Side-chain substitutions in a minibinder for a Cry22Aa Ig-like domain protein

How does a small protein cover a surface where broad aromatic rings alternate with glycines and short polar side chains? It has to bury the rings without crowding them, while leaving partners for any polar groups it shields from water. That is the problem at this site on the pesticidal crystal protein Cry22Aa Ig-like domain-containing protein from Zunongwangia, whose sequence here may represent a single domain. All structures and binding effects below are inferred by computation, and none is an experimental observation.

Target sequence: MATATLFNSCSPEDPITSEVTYYPELNLLGDATVLVEQGTSFDDPGIEAIIQGESVEYETNGNVDTAIPGMYSLSYSVENEDGFAATVDRTIYVYENNGSIAGFWYGSSGNGSEFPVLITSTADPNVFNITDVLVGHYEYGVNYGPNYAVPSTITVNGDNISSPGGSNAFGVWTVDAPSISADKTTMNWGATLASQSFSLSGLRLDKVTP

Starting 73-residue binder: MEELYPAKVSVDGENDLIPLTEEPFEEIEEEGKYEVDLMVNGEKRKFYVIEKDGKLFLQRVDDPETLYEMTLN

The predicted pose of the binder on its target:
């Protein structure tokens, strides 16, 4: 017994001895977007990084200072033997929770989609920074990026709010007829780009109360 | 530094702005297709920017025969 049929021996030194390039697989553990109350702890869940079915180490870049409200980014990267790097990111919003309008909000410009908007305190207790008076419509809704946000302020005077508007890559925007609910958890306004005779209506923010 | 020119368009009764490069005809010529996204009915949708008879249009990805003329200015 032993029919040994040796199939052709291919040269093991084939001049095109290509080694297959195995790209890293990077999977976030936990949520891609994390909300952290100012002054509380944040434990980075990290990622799972896999090459050829085996866990590999990864590098984390960035840091989160939970004492300072703001948007933070962590970037996780792996470089394979061929110098190909893969990355994945996590976004962390450190938000205030102090009974004012400062905090994390979801913006909406229409039906269904919601976008992150952060409102933070200033030295003036009646004046707040807002990341985007267009509530994410261009930055996130159509992914035109941060150059299409309109950073500004909101001034609170009792039951009234106002904003001077601001600029993005399209030009100068005003904030129209801004209003706030009595419990300060909902805001509504319009925005006008006068240079193009164009307005967005029905911009809405809903405060997130985690 | 890239200069952007807002274009106005109406899609399904909704008006919005689209950023165009300073040289949109040149970019179409070089890339073959020039993509933009637009919010329609609360959803992000992809369009191609195309040239036809010296004018720019948005072309639906899911229905290439549907064109929306863009207004520059």
């Amino acid at each position: 017994m032993a029919t040994a049929t040796l199939f052709n021996s291919c040269s093991p030194e084939d001049p095109i001895t290509s080694e297959v390039t195995y790209y890293p697989e990077l999977n976030l553990l936990g949520d891609a977007t994390v909300l952290v109350e100012q002054g509380t702890s944040f434990d980075d869940p990290g990622i799972e990084a896999i090459i050829q079915g085996e866990s590999v180490e990864y590098e984390t870049n960035g840091n989160v200072d939970t004492a300072i409200p703001g948007m933070y980014s962590l970037s996780y990267s792996v470089e394979n033997e061929d110098g190909f790097a893969a990355t994945v990111d996590r976004t962390i919003y450190v938000y205030e929770n102090n009974g004012s309008i400062a905090g994390f909000w979801y913006g909406s410009s229409g039906n269904g989609s919601e976008f992150p908007v952060l409102i933070t305190s200033t030295a003036d207790p009646n004046v707040f920074n807002i990341t985007d008076v267009l509530v994410g419509h261009y930055e996130y809704g159509v992914n035109y990026g941060p150059n299409y946000a309109v950073p500004s302020t909101i001034t609170v005077n009792g039951d009234n709010i106002s904003s001077p508007g601001g600029s993005n890559a399209f030009g100068v925007w005003t904030v129209d007829a801004p209003s706030i609910s009595a419990d300060k958890t909902t805001m509504n306004w319009g925005a006008t780009l006068a240079s193009q005779s164009f307005s967005l209506s029905g911009l809405r923010l809903d405060k997130v109360t985690p | 530094m890239e200069e952007l020119y807002p274009a106005k368009v109406s899609v399904d009764g909704e008006n919005d702005l689209i950023p165009l490069t300073e040289e949109p005809f040149e970019e179409i010529e070089e890339e073959g297709k020039y993509e933009v996204d637009l919010m329609v009915n609360g959803e992000k949708r992809k369009f191609y920017v195309i040239e036809k008879d010296g004018k720019l249009f948005l072309q639906r990805v899911d229905d290439p025969e549907t064109l929306y003329e863009m207004t520059l200015n």

In the starting model, the binder presents its first three strands to the target, with further contacts from loops and the fourth strand. Each candidate is made from the best design so far, the incumbent, and is compared with it. Substitutions always refer to the binder.

1. M39P gives a predicted loss. Met39, in the binder's third strand, lies against target His137 and Gly141, whereas proline meets target Asn111 instead. Binder Asp37 and Lys44 also let go of target Val142, and the backbone hydrogen bond to target Tyr144 now comes from Leu17 rather than Asp37. Proline has a short reach and no backbone NH, so it probably both uncovers this helical patch and disturbs the strand. The starting design remains the incumbent.

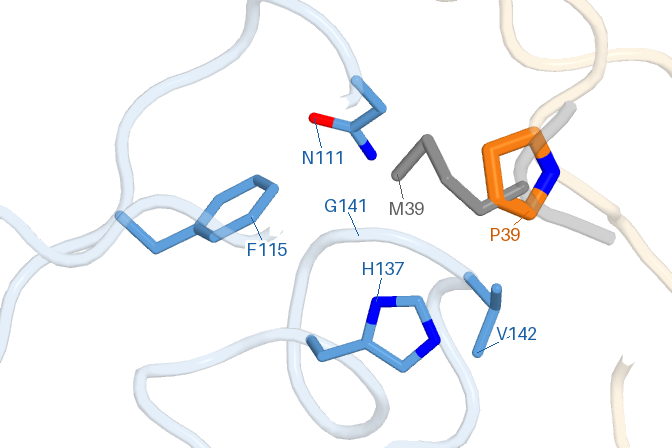
M39P beside target Asn111, Phe115, His137, Gly141 and Val142, with the old side chain in gray, the new one in orange and target residues in blue. Each close-up shows one of several predicted models, with close polar atoms joined by dashes; the description keeps to bonds found in a majority of the models.

2. With L17Q, the predicted loss is large. Leu17, in the second strand, sits among target Phe170, Trp173 and Phe198, and the glutamine variant cannot be placed on the target with confidence. Glutamine is of broadly similar size, so polarity is the likely difficulty: its amide would give up water for an aromatic pocket with little to offer in hydrogen bonds. Leu17 stays.

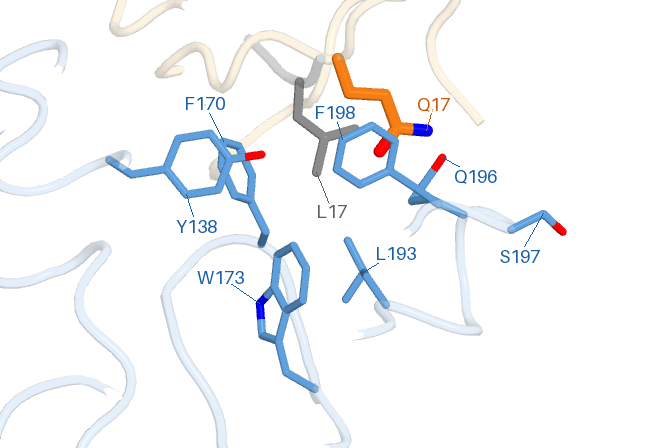
L17Q laid onto the earlier design's pose, among target residues including Phe170, Trp173 and Phe198.

3. P6Q/L17W also produces a large predicted loss. In the incumbent, Pro6 of the first strand rests against target Phe170 and Gln196, beside the pocket that holds Leu17. The variant has no reliable binding geometry from which to read new contacts. Tryptophan is hydrophobic but may be too bulky for that pocket, although its effect cannot be separated from that of replacing the proline. Neither substitution is kept.

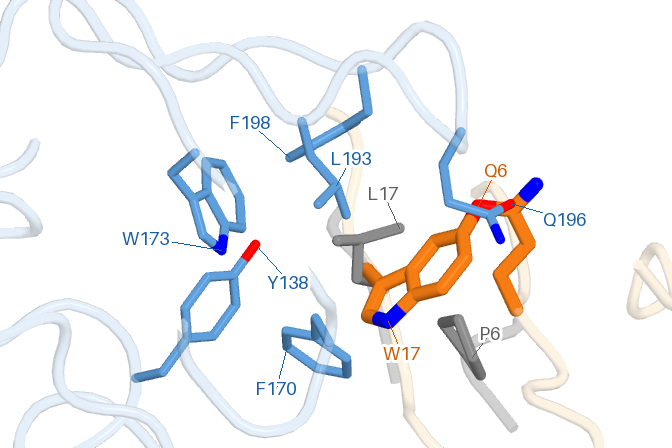
P6Q/L17W laid onto the earlier design's pose, with nearby target residues including Phe170, Trp173, Gln196 and Phe198.

4. L38Q brings a predicted loss. Leucine and glutamine at this third-strand position both only graze target Val142 and Tyr144, but the neighboring binder Met39 loses its contact with target His137. The cost therefore looks indirect. Leu38 may support the binder's own fold and so help position the residues next to it, and it is retained.

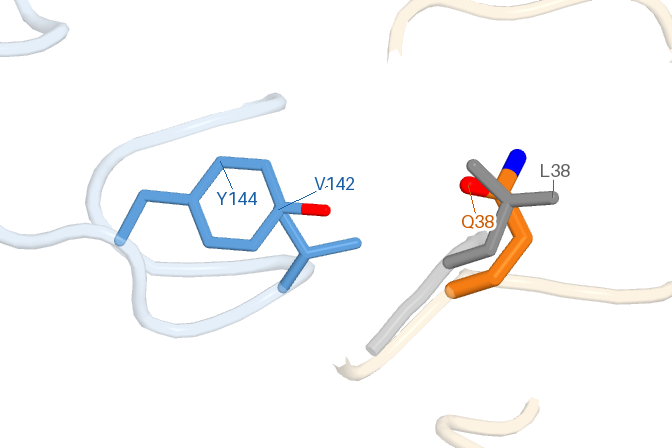
L38Q near target Val142 and Tyr144.

5. A large predicted loss follows P19V. Pro19, in the second strand, nestles among target Tyr144, Tyr148 and Phe170, and with valine the model finds no convincing way to dock the binder. Both residues are small and nonpolar, so hydrophobicity alone is evidently insufficient. Proline's ring stacks well against aromatic faces and also restrains the backbone, and either property could be what valine lacks. The incumbent is unchanged.

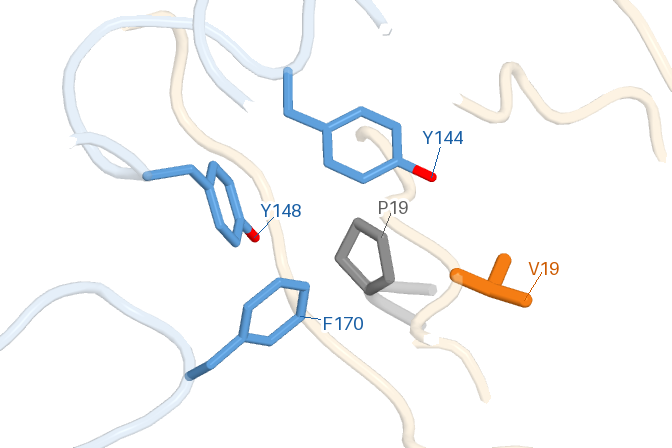
P19V laid onto the earlier design's pose, beside target Tyr144, Tyr148 and Phe170.

6. For P19W/N73Y, the prediction is again a large loss. Pro19 gives up its place among the same target rings, while Asn73, at the binder's C terminus, has only a glancing contact with target Gln196 to lose. The variant's placement is too uncertain to interpret. Since a substitution at position 19 is damaging by itself in candidate 5, tryptophan is the likelier cause, but Tyr73 is not tested separately. Both are dropped.

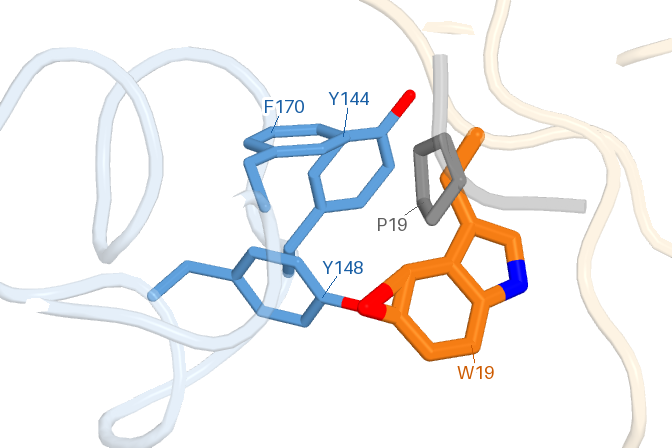
The P19W substitution with target Tyr144, Tyr148 and Phe170.

7. L4V yields a predicted gain. Leu4, in the binder's N-terminal loop, leans on target Tyr148, whereas valine settles against target Ala169 and Phe170. The shorter, branched side chain seems to fit this edge of the site more closely, joining binder Pro6, Leu17 and Pro19 around Phe170. This candidate becomes the incumbent, and Val4 is carried forward.

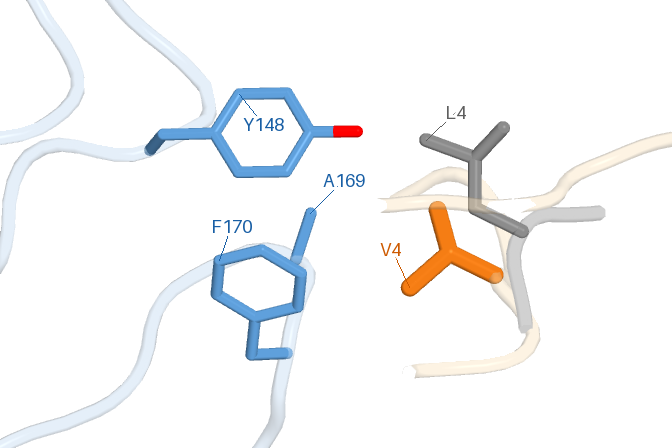
L4V beside target Tyr148, Ala169 and Phe170.

8. P6N leaves predicted binding essentially unchanged. Pro6 touches target Phe170 and Gln196, and asparagine keeps only the Phe170 contact, while binder Val4 slips away from that ring. The contacts do not explain why these departures cost so little. Position 6 does tolerate at least one polar residue, which points tentatively to Trp17 as the main problem in candidate 3. With no advantage to asparagine, Pro6 stays.

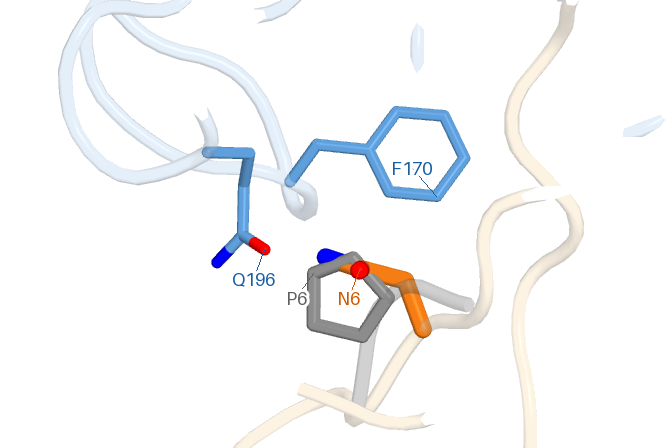
P6N next to target Phe170 and Gln196.

9. M39L/K44R delivers a large predicted gain. In the incumbent, Met39 covers target His137, Gly141 and Val142; leucine keeps His137 and Gly141 and trades Val142 for Phe115. In the fourth strand, Lys44 simply lies against target Val142, whereas arginine hydrogen-bonds to the backbone of target Tyr140 and Gly141. Its guanidinium group is well suited to donating to exposed carbonyls in this helical stretch, and leucine offers a less flexible nonpolar surface than methionine. This comparison cannot divide the credit between them. Both enter the new incumbent.

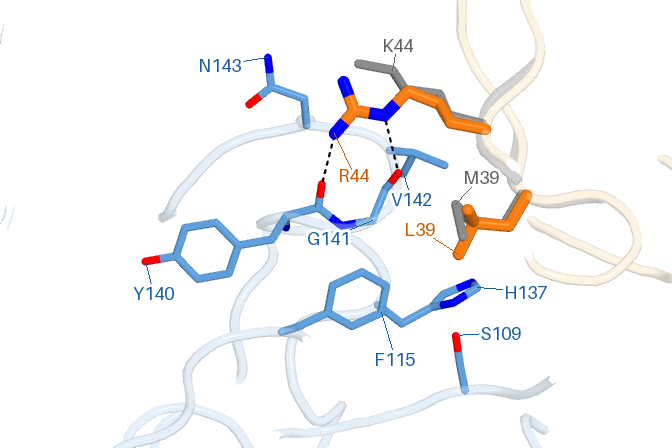
M39L/K44R with surrounding target residues, including Phe115, His137, Tyr140, Gly141 and Val142.

10. D37P results in a predicted loss. Asp37, in the third strand, forms a backbone hydrogen bond with target Tyr144. Proline preserves that bond and adds contact with the tyrosine, as does the adjacent binder Val36. These additions do not account for the outcome. Proline may carry a conformational cost in this version of the binder, and the incumbent keeps Asp37.

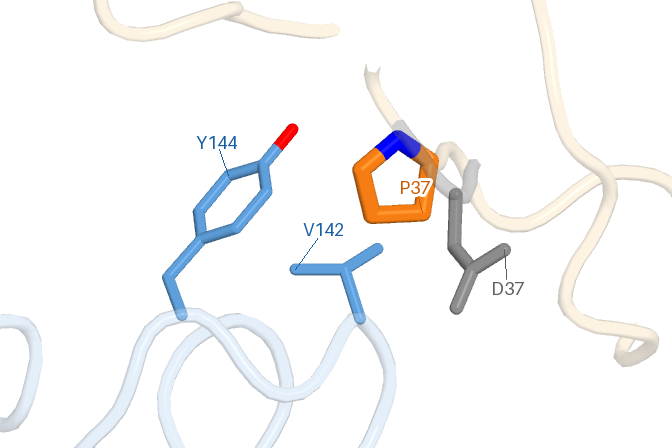
D37P alongside target Val142 and Tyr144.

11. The outcome of N15V is a predicted loss. Asn15, in the second strand, just brushes target Phe198. Valine makes fuller contact with that ring, and binder Leu17 additionally reaches target Gln196. Again, more contact does not translate into a better design. Asparagine may favor a local backbone shape that a β-branched residue adopts less easily, though the contacts cannot establish this. Asn15 is retained.

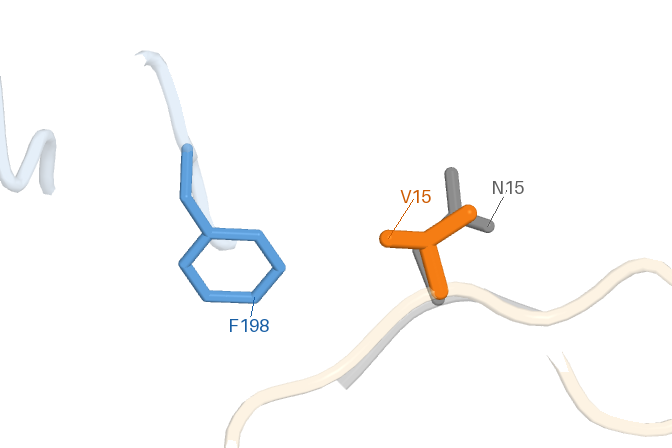
N15V beside target Phe198.

12. D16N/L17R incurs a large predicted loss. In the incumbent's second strand, Asp16 hydrogen-bonds to target His137 and Tyr138, and Leu17 is surrounded by target Tyr138, Phe170, Trp173 and Phe198. No dependable complex emerges for the variant. Burying arginine's charge in that pocket is the probable obstacle, consistent with the result for glutamine, although the neutralization of Asp16 may contribute. Neither change is carried forward.

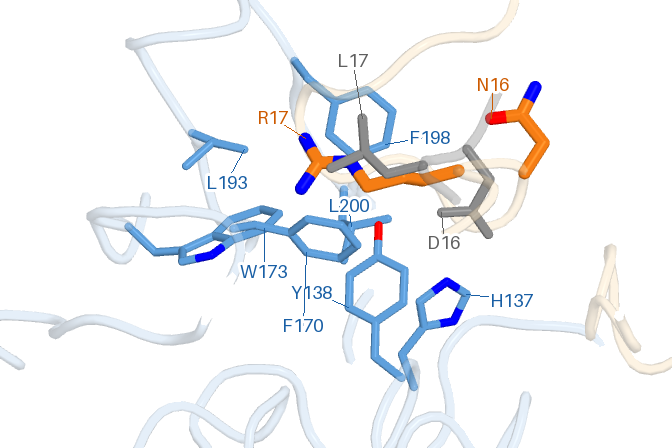
D16N/L17R laid onto the earlier design's pose, among target residues including His137, Tyr138, Phe170, Trp173 and Phe198.

13. D16S/L39F comes out about level with the incumbent in predicted binding. Serine gives up Asp16's hydrogen bonds to target His137 and Tyr138 and only skims target Phe198. Phenylalanine keeps Leu39's contacts with target His137 and Gly141 but exchanges Phe115 for Val142. Elsewhere, binder Arg44 loses its bond to target Tyr140 and Leu17 leaves target Tyr138, while binder Asn15, Leu17 and Val36 gain contact with target Phe198, Gln196 and Tyr144, respectively. These changes may offset one another, so neither substitution can be called neutral alone. Asp16's bonds are at least dispensable in this combination, and the incumbent stands.

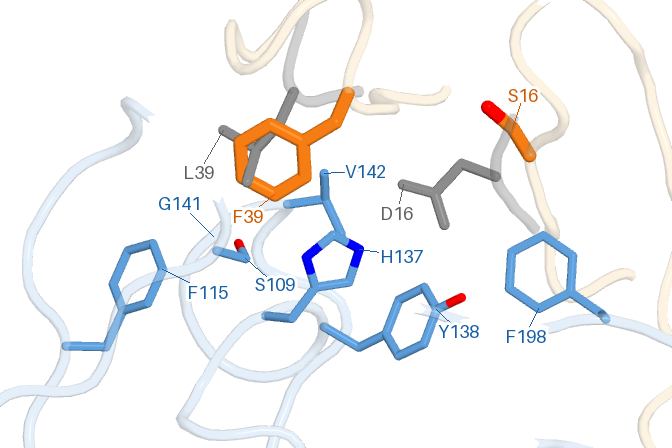
D16S/L39F with target residues including Phe115, His137, Tyr138, Gly141, Val142 and Phe198.

14. S10T/D37P registers a predicted gain. Position 10, in the first strand, has no consistent contact with the target as either serine or threonine. Pro37 keeps the backbone hydrogen bond to target Tyr144 and lies against both that residue and Val142, while binder Asp16 draws closer to target His137. Because D37P alone is unfavorable on the same incumbent, Thr10 makes the difference from candidate 10. Threonine favors strands and may steady the sheet enough to accommodate proline, but without a test of S10T alone it is unclear whether proline helps at all. The pair is adopted into the incumbent.

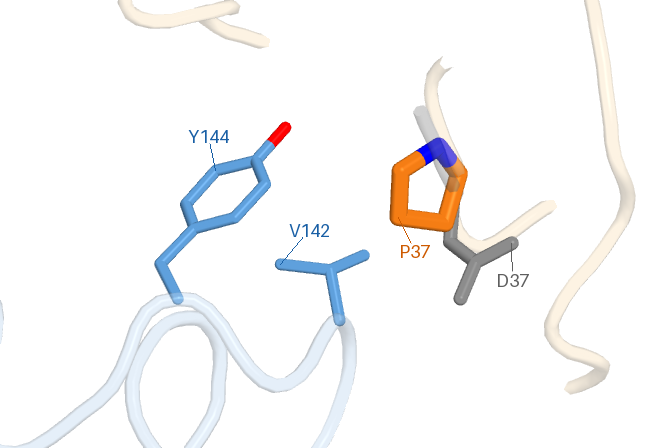
The D37P substitution beside target Val142 and Tyr144.

15. R44K, a return to the starting residue, causes a large predicted loss. Arginine's hydrogen bonds to the backbone of target Tyr140 and Gly141 disappear, and lysine falls back against target Val142. Binder Asp16 also fits less closely against target His137, and Leu39 parts from target Phe115. Since the charge is unchanged, this single substitution implicates the reach and hydrogen-bonding geometry of the guanidinium group. It also suggests that arginine supplies much of the gain in candidate 9. Arg44 stays.

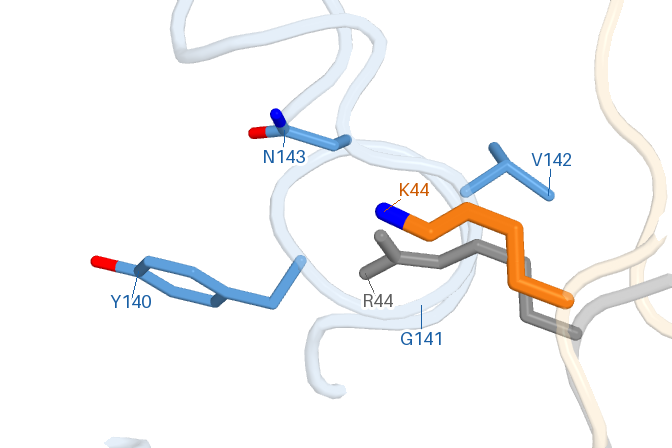
R44K near target Tyr140, Gly141, Val142 and Asn143.

16. V4F/R44A shows a large predicted loss. Val4 touches target Phe170, but phenylalanine finds no lasting contact. Alanine cannot make Arg44's bonds to the target backbone and barely reaches Gly141. Binder Lys8, Asp16 and Leu39 also lose close packing with target Phe198, His137 and Phe115, respectively. Given candidate 15, removing arginine could be enough to explain the result, so the cost of Phe4 is unknown. The incumbent keeps Val4 and Arg44.

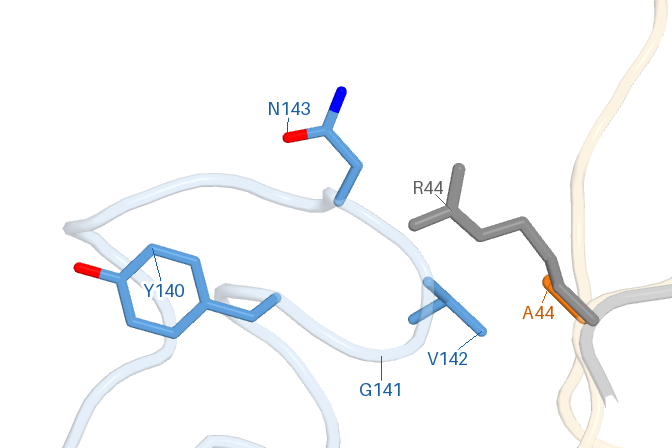
The R44A substitution near target Tyr140, Gly141, Val142 and Asn143.

17. N15V, now made with Thr10 and Pro37 present, leads to a large predicted loss. Asn15 sits at the fringe of target Phe198 and Leu200, and valine once more presses against Phe198. This time the binder shifts on the target, and binder Lys8, Asp16 and Leu39 lose their packing with target Phe198, His137 and Phe115. One local contact apparently comes at the expense of the wider fit. Asparagine is preferred to valine in both backgrounds and is kept.

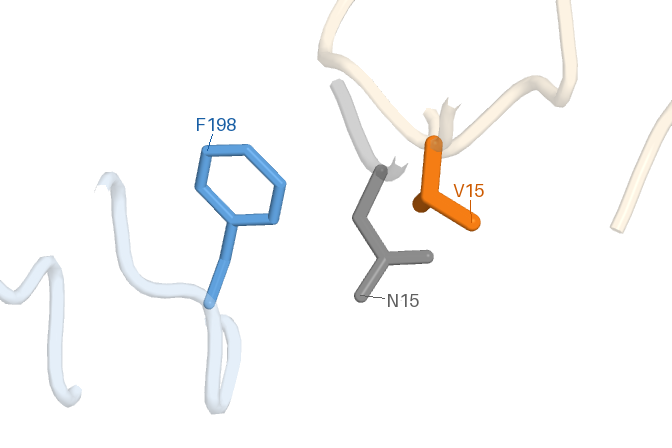
N15V next to target Phe198.

18. From V4Y/G42Y comes a large predicted loss. Tyrosine at position 4 abandons valine's contact with target Phe170 and only lightly meets Tyr148 and Ala169. In a binder loop, Gly42 passes close to target Gly110, Asn111 and Ser113, and its replacement lies against Gly110 and Asn111. Binder Val36 gains contact with target Tyr144, but Leu39 separates from target Phe115 and His137, and Asp16 loosens against His137. The added bulk may prop the interface open, or the loop may need glycine's flexibility; the two substitutions cannot be judged apart. Neither is kept.

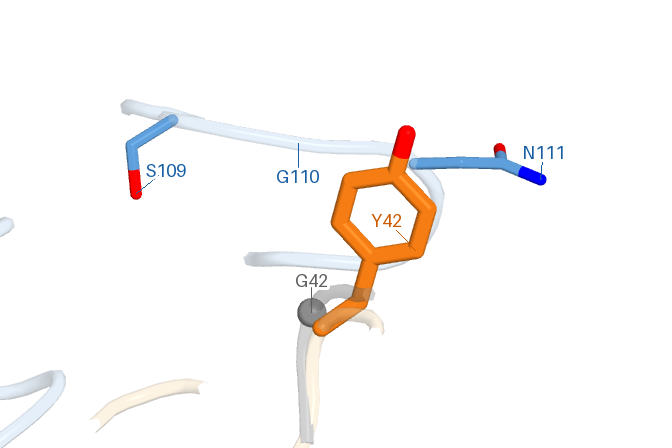
The G42Y substitution beside target Ser109, Gly110 and Asn111.

The best design overall is candidate 14, which carries L4V/S10T/D37P/M39L/K44R. It has a confidently modelled interface and represents a large predicted gain over the start.

Final binder sequence: MEEVYPAKVTVDGENDLIPLTEEPFEEIEEEGKYEVPLLVNGERRKFYVIEKDGKLFLQRVDDPETLYEMTLN

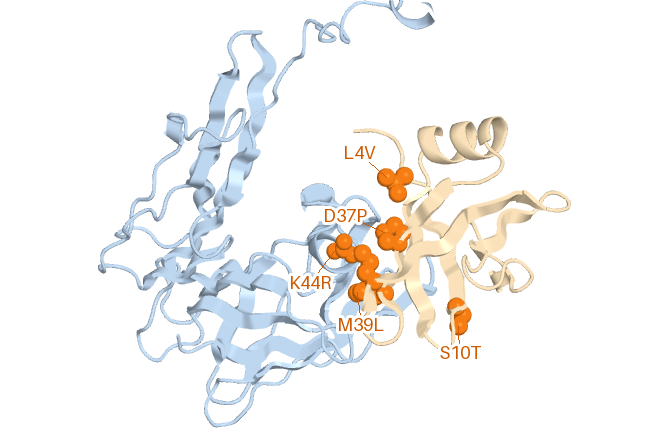
The whole final complex, with the target in pale blue, the binder in pale orange and side chains that differ from the start as orange spheres.

The predictions favor a binder that meets this target's aromatic rings with compact nonpolar side chains. Binder Leu17 fills the pocket of target Phe170, Trp173 and Phe198, and Pro19 fits among target Tyr144, Tyr148 and Phe170. Every variant that replaces either one loses a credible docking arrangement. At the rim, valine is favored over leucine at position 4, while position 6 accepts proline or asparagine.

On the helical side, the clearest preference is for arginine at binder position 44, bonded to the backbone of target Tyr140 and Gly141; lysine is a poor stand-in. Position 39 appears to want a sizeable hydrophobic residue over target His137 and Gly141, with leucine also reaching Phe115. Pro37 covers target Val142 and Tyr144 but is favorable only in the company of Thr10. Polar contacts complete the modelled interface, from binder Asp16 to target His137 and Tyr138, and from binder Lys8 and Asn73 to the target loop containing Ser195 and Gln196.

The predictions argue against glutamine at binder positions 17 and 38, proline at 39, and valine at 15 and 19. With less certainty, because they appear only in pairs of substitutions, they also discourage arginine at 17 and large aromatics at 4, 17, 19 and 42. Extra contact with this target is not enough to predict a gain, and the favored designs are those that keep the aromatic pocket filled and the helical backbone bonded at the same time.